Reshaping a nanobody against PCC1

The surface this nanobody covers on PCC1, a subunit of the EKC/KEOPS complex from Pichia, consists mainly of two helical stretches and the loops that follow them. Aliphatic and aromatic side chains lie among polar ones, with several acidic residues nearby.

Target sequence: MPFPVSVQVNIPFGSIEQARIARDALRPDPVLKSDQSSLEYSVQDSQLNISVRGVDDRIVRVSVNNVLENLKTIIECFEVFSQSG

Starting nanobody: QVQLQESGGGLVQTGGSLRLSCKASGRSFSIIFVAWSRQAPGKQREFVASIIWRDGSTYYSGSVKGRFTVSRDNAKETVYLQMNDLKPEDSAVYYCAALIRLRHRSGPRFGLYWGRGTQVTVSS

The predicted pose of the binder on its target:
């Protein structure tokens, strides 16, 4: 098993459209791949599900932290634009 | 570094039309999501319309639905807001804002960028 360590992150959004935007934004560049980790994204209803796998705890922690930082920015964007008058 | 620039604002009579543009420029970026907001003096900024870049899906506030249309030109990295049947209450500074994905060797980096705004004034 090349990636024995895994973490699941499940994020509810206000709509399926928001979840899809977040998924598409977070996808890694197709040119780059890692022998140390993988990320898989799926959307169900309005929930973004992220599977983070890696060779050890440190790699998975770094990947999860990076994903969460990016999610913070995306969520802040949605909050700004969902503030309708 | 990415910059957004709005254009197309101006003075128009009630019932008239304007088309606003928002052009993104910079290096090594992808547009994810663009929104138009507006702010009249002494009022809070309000959402107007948005578009998801990848598939062109659009969303509108209730106050503009049916009168405004947002669209995009992928080749020019430009978003448009076509405003029809304008009313005095549509008068405001209109801002575009974009969620931008920046290329980075350790993974994508994201930022929310704002333009400087363009004035729309609708006279009676």
């Amino acid at each position: 098993m090349p990636f024995p360590v895994s973490v699941q992150v499940n994020i509810p959004f206000g709509s399926i459209e928001q979840a899809r935007i977040a998924r598409d934004a977070l996808r890694p560049d197709p040119v780059l791949k890692s022998d140390q980790s993988s990320l898989e994204y799926s959307v169900q209803d309005s929930q973004l599900n992220i599977s983070v796998r890696g060779v050890d705890d440190r790699i998975v922690r770094v990947s999860v932290n990076n994903v969460l930082e990016n999610l913070k920015t995306i969520i802040e964007c949605f909050e700004v634009f969902s503030q309708s008058g | 570094q990415v910059q957004l620039q709005e254009s197309g604002g101006g003075l128009v009579q009630t019932g008239g039309s304007l088309r606003l543009s928002c052009k993104a420029s910079g290096r090594s970026f992808s547009i994810i999501f663009v929104a138009w907001s507006r702010q009249a003096p002494g009022k809070q900024r309000e959402f107007v319309a948005s578009i998801i870049w990848r598939d062109g899906s659009t969303y509108y506030s209730g106050s503009v639905k049916g009168r405004f249309t947002v669209s995009r030109d992928n080749a020019k990295e430009t978003v448009y807001l076509q405003m029809n049947d304008l009313k005095p209450e549509d008068s405001a500074v209109y801002y575009c804002a974009a969620l931008i994905r920046l290329r980075h060797r350790s993974g994508p980096r994201f930022g929310l960028y704002w333009g400087r705004g363009t004035q729309v004034t609708v006279s009676s």

Residues are numbered sequentially along each chain, not by an antibody scheme. Every structure and every effect on binding described here comes from a model's prediction, and none is measured.

At the start, the binder's Phe33 in CDR1 rests on the target's Ile21, Cys77 and Phe81. From CDR3, the binder's Phe110 spans the target's Ala25, Leu26, Asn70, Thr73 and Ile74, while its Leu112 covers Cys77, Val80 and Phe81. Each trial makes replacements in the binder and is compared with the baseline, the best design so far.

1. R101E with R105K, both in CDR3, is expected to hurt. The binder's Arg101 donates a hydrogen bond to the backbone of the target's Arg27, while Arg105 only grazes the target's Leu32. The variant cannot be placed reliably, so its contacts are unknown. A glutamate may be unwelcome near the target's Asp24 and Asp29.

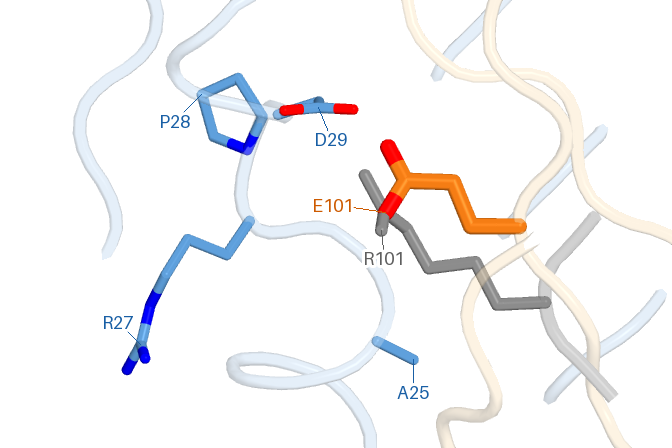
R101E beside the target's Ala25, Arg27, Pro28 and Asp29, with the old side chain gray, the new one orange and target residues blue. Throughout, dashed lines are the polar contacts of just the one model drawn; only those that persist from model to model count as bonds in the text.

2. A35G in CDR1 and L112F in CDR3 are together predicted to be advantageous. Phe112 keeps leucine's contacts with the target's Cys77, Val80 and Phe81 and extends to Glu76. Gly35 and the framework's Trp114 both lose their packing against the target's Phe81. A broader side chain may suit this helix face, though either replacement could supply the gain. Both enter the baseline.

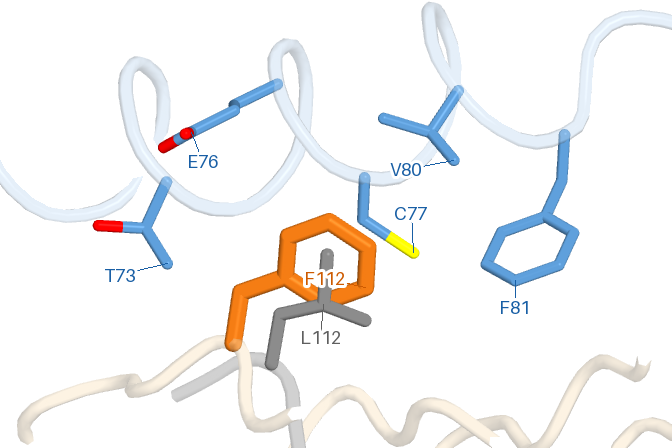
L112F with the target's Glu76, Cys77, Val80 and Phe81.

3. G35Q with R109N ranks far lower. Gln35 presses against the target's Phe81, which glycine hardly reaches, and Asn109 in CDR3 loses arginine's hydrogen bond to the target's Asn66. The binder shifts, breaking the backbone hydrogen bond from its Pro108 to the target's Asn70. A long polar side chain may crowd the aromatic ring.

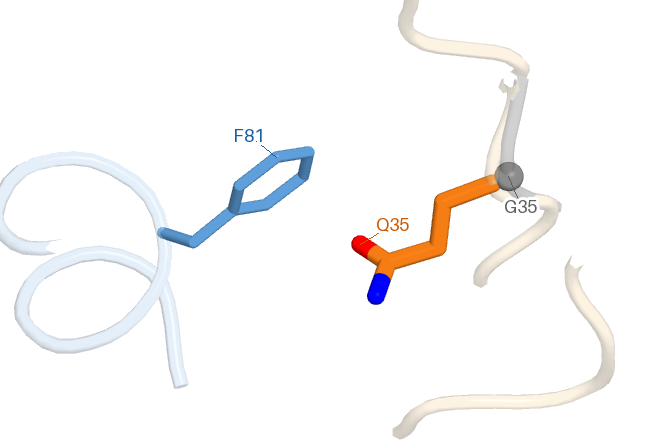
G35Q beside the target's Phe81, with the old binder laid onto the new pose.

4. Combining R101K and G111R in CDR3 is predicted to be very damaging. Lys101 loses the hydrogen bond to the target's Arg27 backbone, and the binder's Phe112 leaves Glu76. Arg111, like glycine, merely brushes the target's Thr73. Its bulk might disturb the loop, but the contacts explain little of so large a drop.

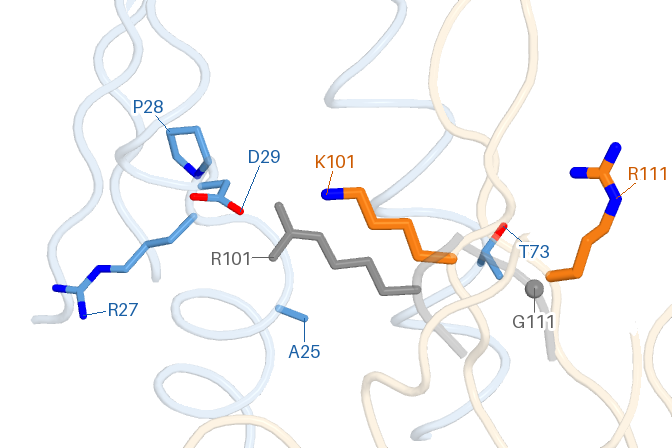
R101K and G111R with the target's Ala25, Arg27, Asp29 and Thr73.

5. L99F with R103Q, again in CDR3, is expected to hurt badly. Phe99 adds the target's Thr73 to leucine's contacts with Ile74 and Cys77, but the binder's Phe110 loses Thr73 and its Phe112 loses Glu76. The new ring may be displacing its neighbors. Gln103 also gives up a salt bridge to the target's Asp29.

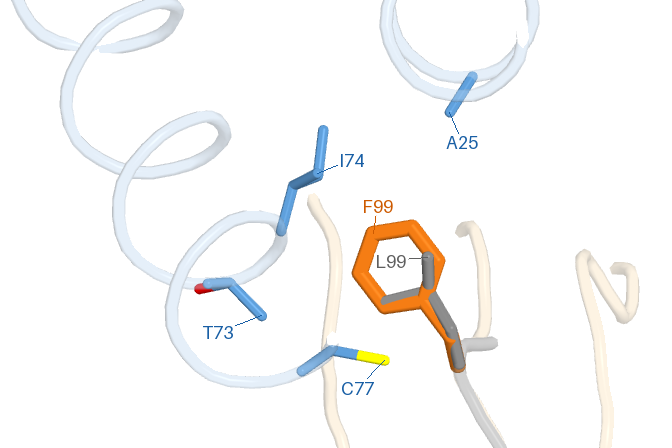
L99F among the target's Ala25, Thr73, Ile74 and Cys77.

6. The CDR3 pair S106T and F112Y ranks much lower. Thr106 loses serine's faint touch on the target's Asn66, and Tyr112 keeps Glu76, Cys77 and Val80 but not Phe81. The binder moves, and its Arg101 and Pro108 lose their hydrogen bonds. Tyrosine's hydroxyl may fit this largely nonpolar patch poorly, or threonine may alter the loop.

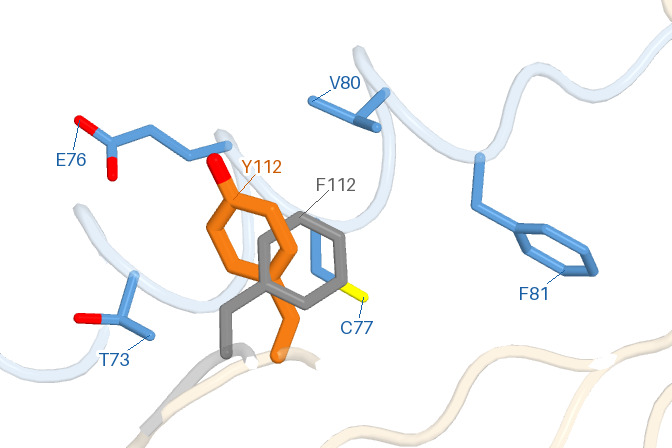
F112Y facing the target's Glu76, Cys77, Val80 and Phe81.

7. F110Y with F112G is predicted to be severely damaging. In the baseline, Phe110 lies between the target's helices and Phe112 covers the stretch from Glu76 to Phe81. No dependable arrangement emerges for the variant. Adding a hydroxyl to one ring while deleting the other plausibly undermines CDR3's hydrophobic packing.

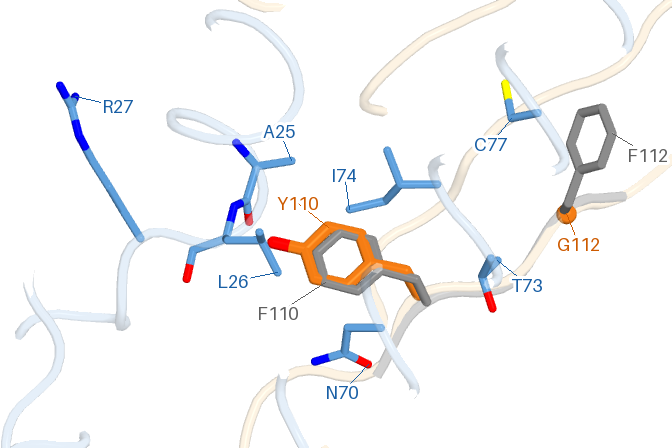
F110Y and F112G laid onto the earlier pose, with the target's Ala25, Leu26, Asn70, Thr73, Ile74 and Cys77.

8. I32L in CDR1 and I52D in CDR2 are predicted to be tolerated. The binder's Leu32 rests on the target's Ala25 just as isoleucine does. Asp52 nearly loses touch with the target's Ile21, suggesting that this packing matters little, while the binder's Ser50 gains contact with Phe81. With no gain, the baseline stays.

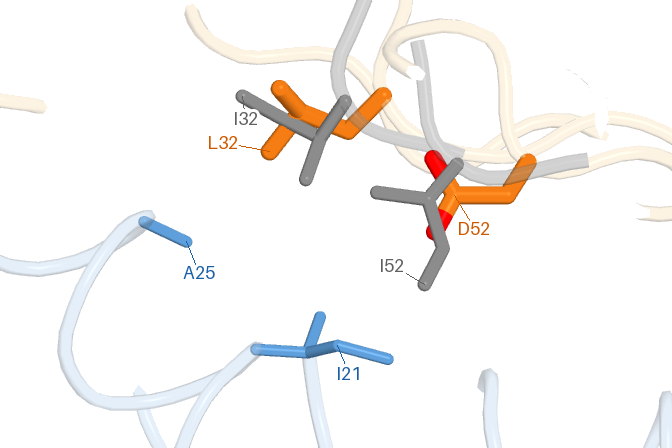
I32L and I52D beside the target's Ile21 and Ala25.

9. F33Y in CDR1 with R54A in CDR2 is expected to help. The baseline's Phe33 contacts the target's Cys77 and Phe81, and Tyr33 reaches Ile21 and Phe78 as well. Arg54, which initially pairs with the target's Asp24, has no lasting contact in this baseline, nor does alanine. Wider aromatic packing is a plausible but unisolated cause, and the binder's Arg101 loses its bond to the target's Arg27. Both replacements are kept.

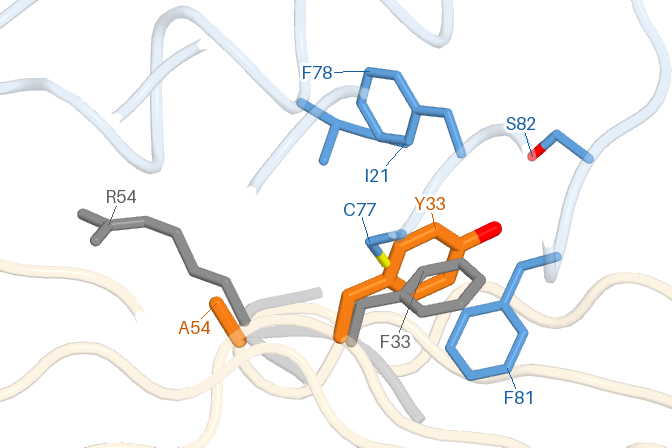
F33Y and R54A with the target's Ile21, Cys77, Phe78 and Phe81.

10. Y33W with S50Y ranks far lower. Trp33 touches the same target residues as tyrosine, and Tyr50 in CDR2 meets the target's Phe81 as serine does. The contacts do not account for the loss, although two enlarged side chains may overfill the space around that ring.

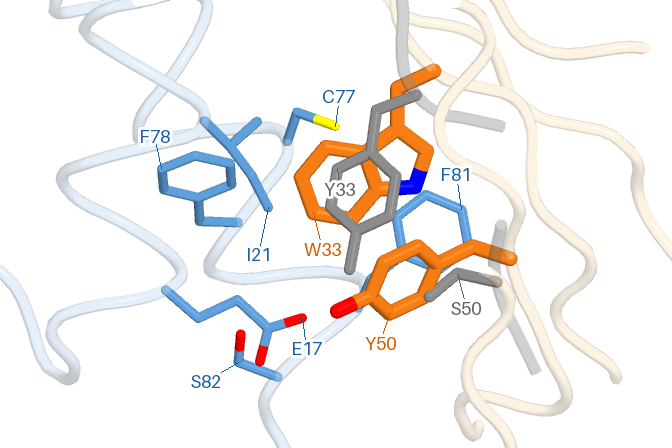
Y33W and S50Y around the target's Ile21, Cys77, Phe78 and Phe81.

11. Y59K in CDR2 and F110V in CDR3 together rank higher. Lys59 loses tyrosine's marginal contact with the target's Glu17. Val110 gives up the target's Leu26 but keeps Ala25, Asn70 and Thr73, and adds a backbone hydrogen bond to Asn70. The smaller side chain may let the loop settle closer, while lysine may complement the nearby acidic surface. Both join the baseline.

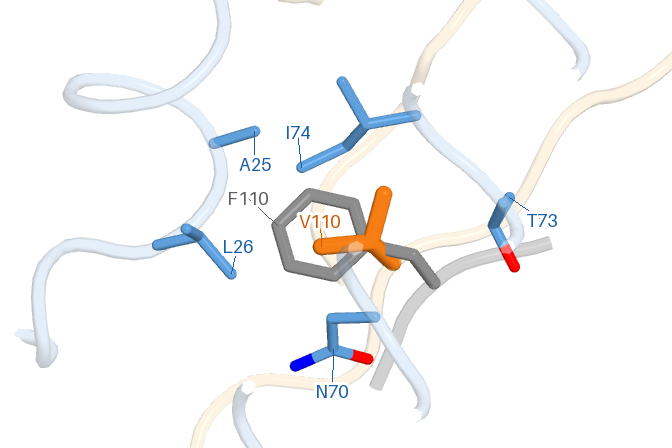
F110V with the target's Ala25, Leu26, Asn70, Thr73 and Ile74.

12. R109T with F112P is expected to hurt greatly. Thr109, like arginine in this baseline, only skims the target's Asn70. Pro112 retains Cys77 but abandons Glu76, Val80 and Phe81. The binder shifts, and its Tyr33 comes off the target's Cys77 and Phe78. Proline's short reach and constrained backbone are the likelier cause.

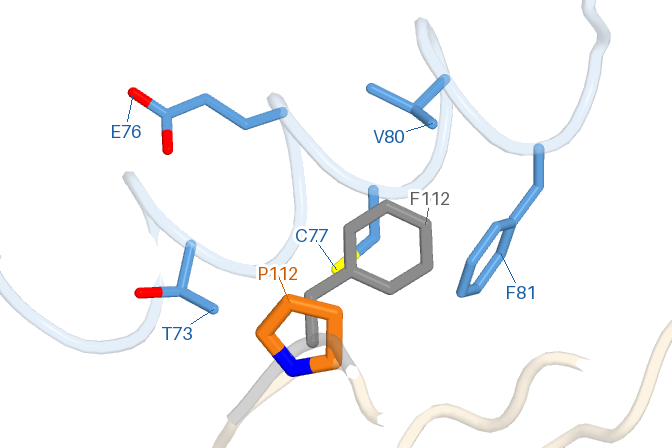
F112P beside the target's Glu76, Cys77, Val80 and Phe81.

13. Y33S with V110P is predicted to be damaging. Ser33 keeps only a trace of contact with the target's Phe81, leaving Ile21, Cys77 and Phe78. Pro110 touches the target's Asn70 and Ile74 but loses Ala25, Thr73 and the backbone hydrogen bond, which proline cannot donate. Either loss could explain the result.

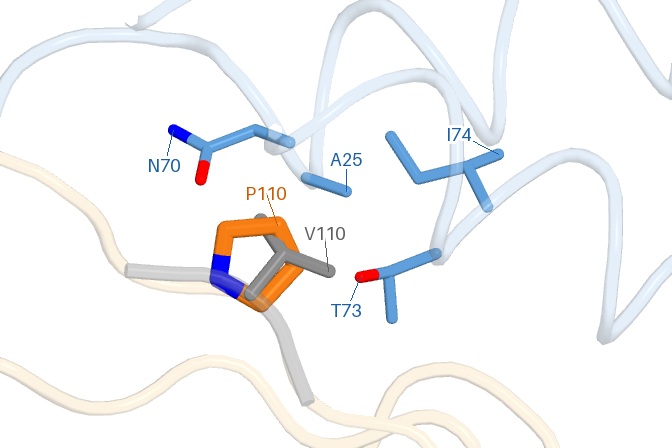
V110P with the target's Ala25, Asn70, Thr73 and Ile74.

14. R101A with R103K ranks level with the baseline and is not adopted. Ala101 forfeits arginine's hydrogen bond, now to the backbone of the target's Asp24, and Lys103 only grazes Asp29 instead of forming a salt bridge. Both links appear dispensable here, perhaps because water competes for them. That points toward Phe99 as the problem in trial 5.

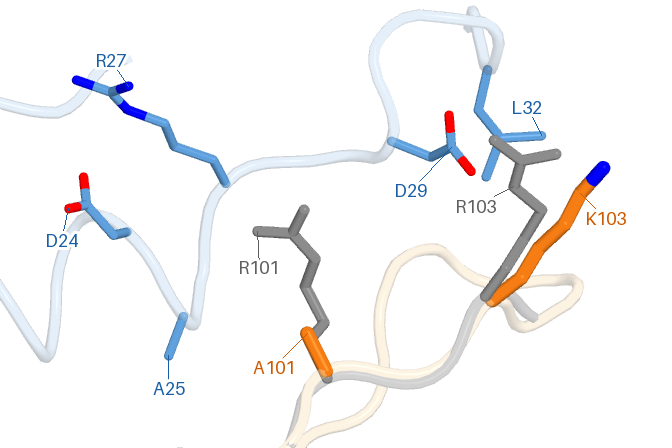
R101A and R103K near the target's Asp24, Ala25, Arg27, Asp29 and Leu32.

15. R101K with G111D is predicted to be tolerated, and the baseline stands. Lys101 keeps the hydrogen bond to the target's Asp24 backbone, adds one to Arg27 and rests on Ala25. Asp111 hardly touches the target's Thr73, much like glycine. This casts suspicion on Arg111 in trial 4, although the baselines differ.

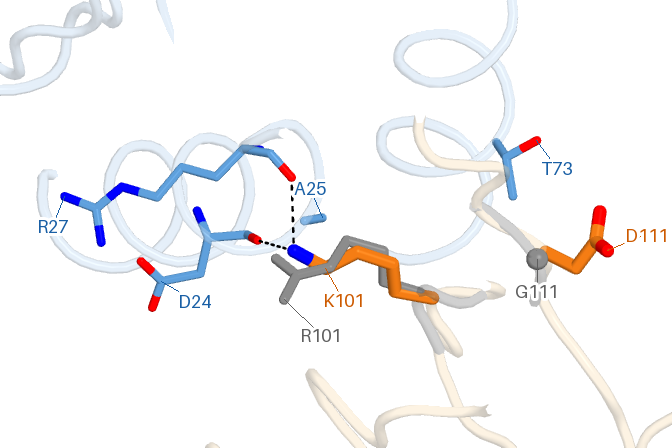
R101K and G111D with the target's Asp24, Ala25, Arg27 and Thr73.

16. I32L with F112L is expected to make little difference. The binder's Leu32 preserves isoleucine's contacts with the target's Asp24 and Ala25. Leu112 holds Glu76 and Cys77 but releases Val80 and Phe81. A sizable hydrophobic side chain seems sufficient here, so phenylalanine cannot be assumed to explain trial 2. Neither replacement is retained.

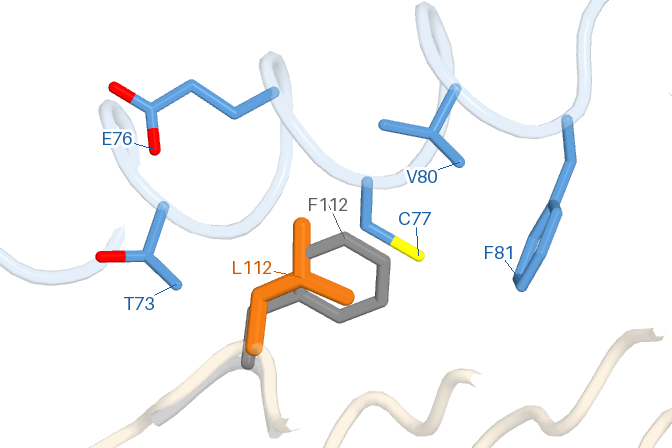
F112L facing the target's Glu76, Cys77, Val80 and Phe81.

17. R109G with G111A ranks about the same, leaving the baseline unchanged. Before and after, position 109 only brushes the target's Asn70 and position 111 its Thr73. These side chains seem to contribute little directly. Since Arg109 can go, Gln35 and Pro112 become stronger suspects in trials 3 and 12.

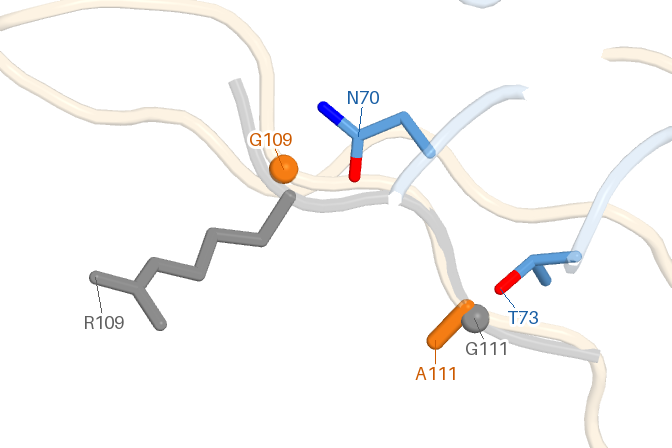
R109G and G111A beside the target's Asn70 and Thr73.

18. L99K with F112R is predicted to be highly damaging. The baseline's Leu99 lies on the target's Thr73, Ile74 and Cys77, next to the patch covered by Phe112. The model finds no trustworthy placement for the variant. Burying positive charges against this mostly nonpolar face is probably too costly.

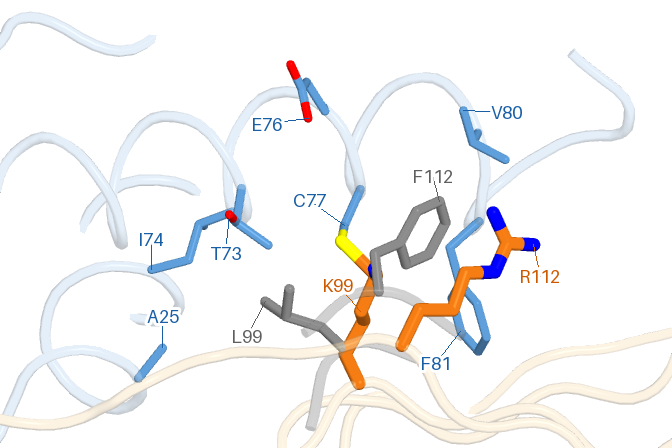
L99K and F112R with the target's Thr73, Ile74, Glu76, Cys77, Val80 and Phe81.

The best design is the one from trial 11, carrying F33Y, A35G, R54A, Y59K, F110V and L112F. It ranks far above the start, and its interface is predicted with confidence.

Final nanobody: QVQLQESGGGLVQTGGSLRLSCKASGRSFSIIYVGWSRQAPGKQREFVASIIWADGSTKYSGSVKGRFTVSRDNAKETVYLQMNDLKPEDSAVYYCAALIRLRHRSGPRVGFYWGRGTQVTVSS

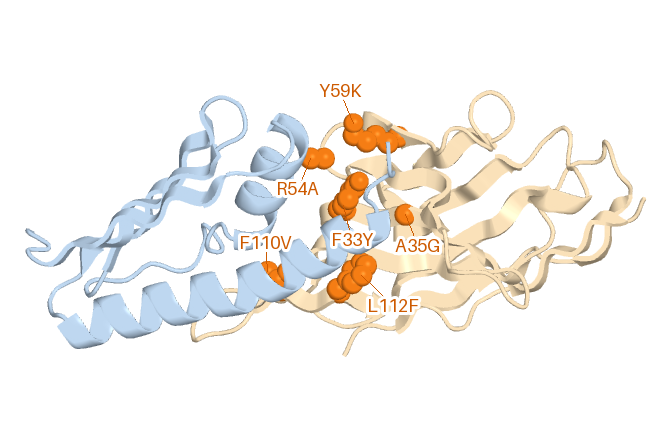
The final complex, with the target pale blue, the binder pale orange and side chains that differ from the start as orange spheres.

The predictions favor well-fitted hydrophobic cover over the target's Ile21, Ala25, Thr73, Ile74, Cys77 and Phe81. On the binder, that means tyrosine at 33, leucine at 99, a compact valine at 110 and phenylalanine or leucine at 112. They also favor keeping the backbone hydrogen bonds from the binder's Pro108 and Val110 to the target's Asn70. Binder positions 32, 52, 101, 103, 109 and 111 allow some variation.

Because replacements come in pairs, the warnings are inferences. The predictions argue against crowding the target's Phe81 from binder positions 33, 35 and 50, and against shrinking 33 to serine. They disfavor a ring or charge at 99, proline at 110, and tyrosine, glycine, proline or arginine at 112. Glutamate at 101 and arginine at 111 also look best avoided.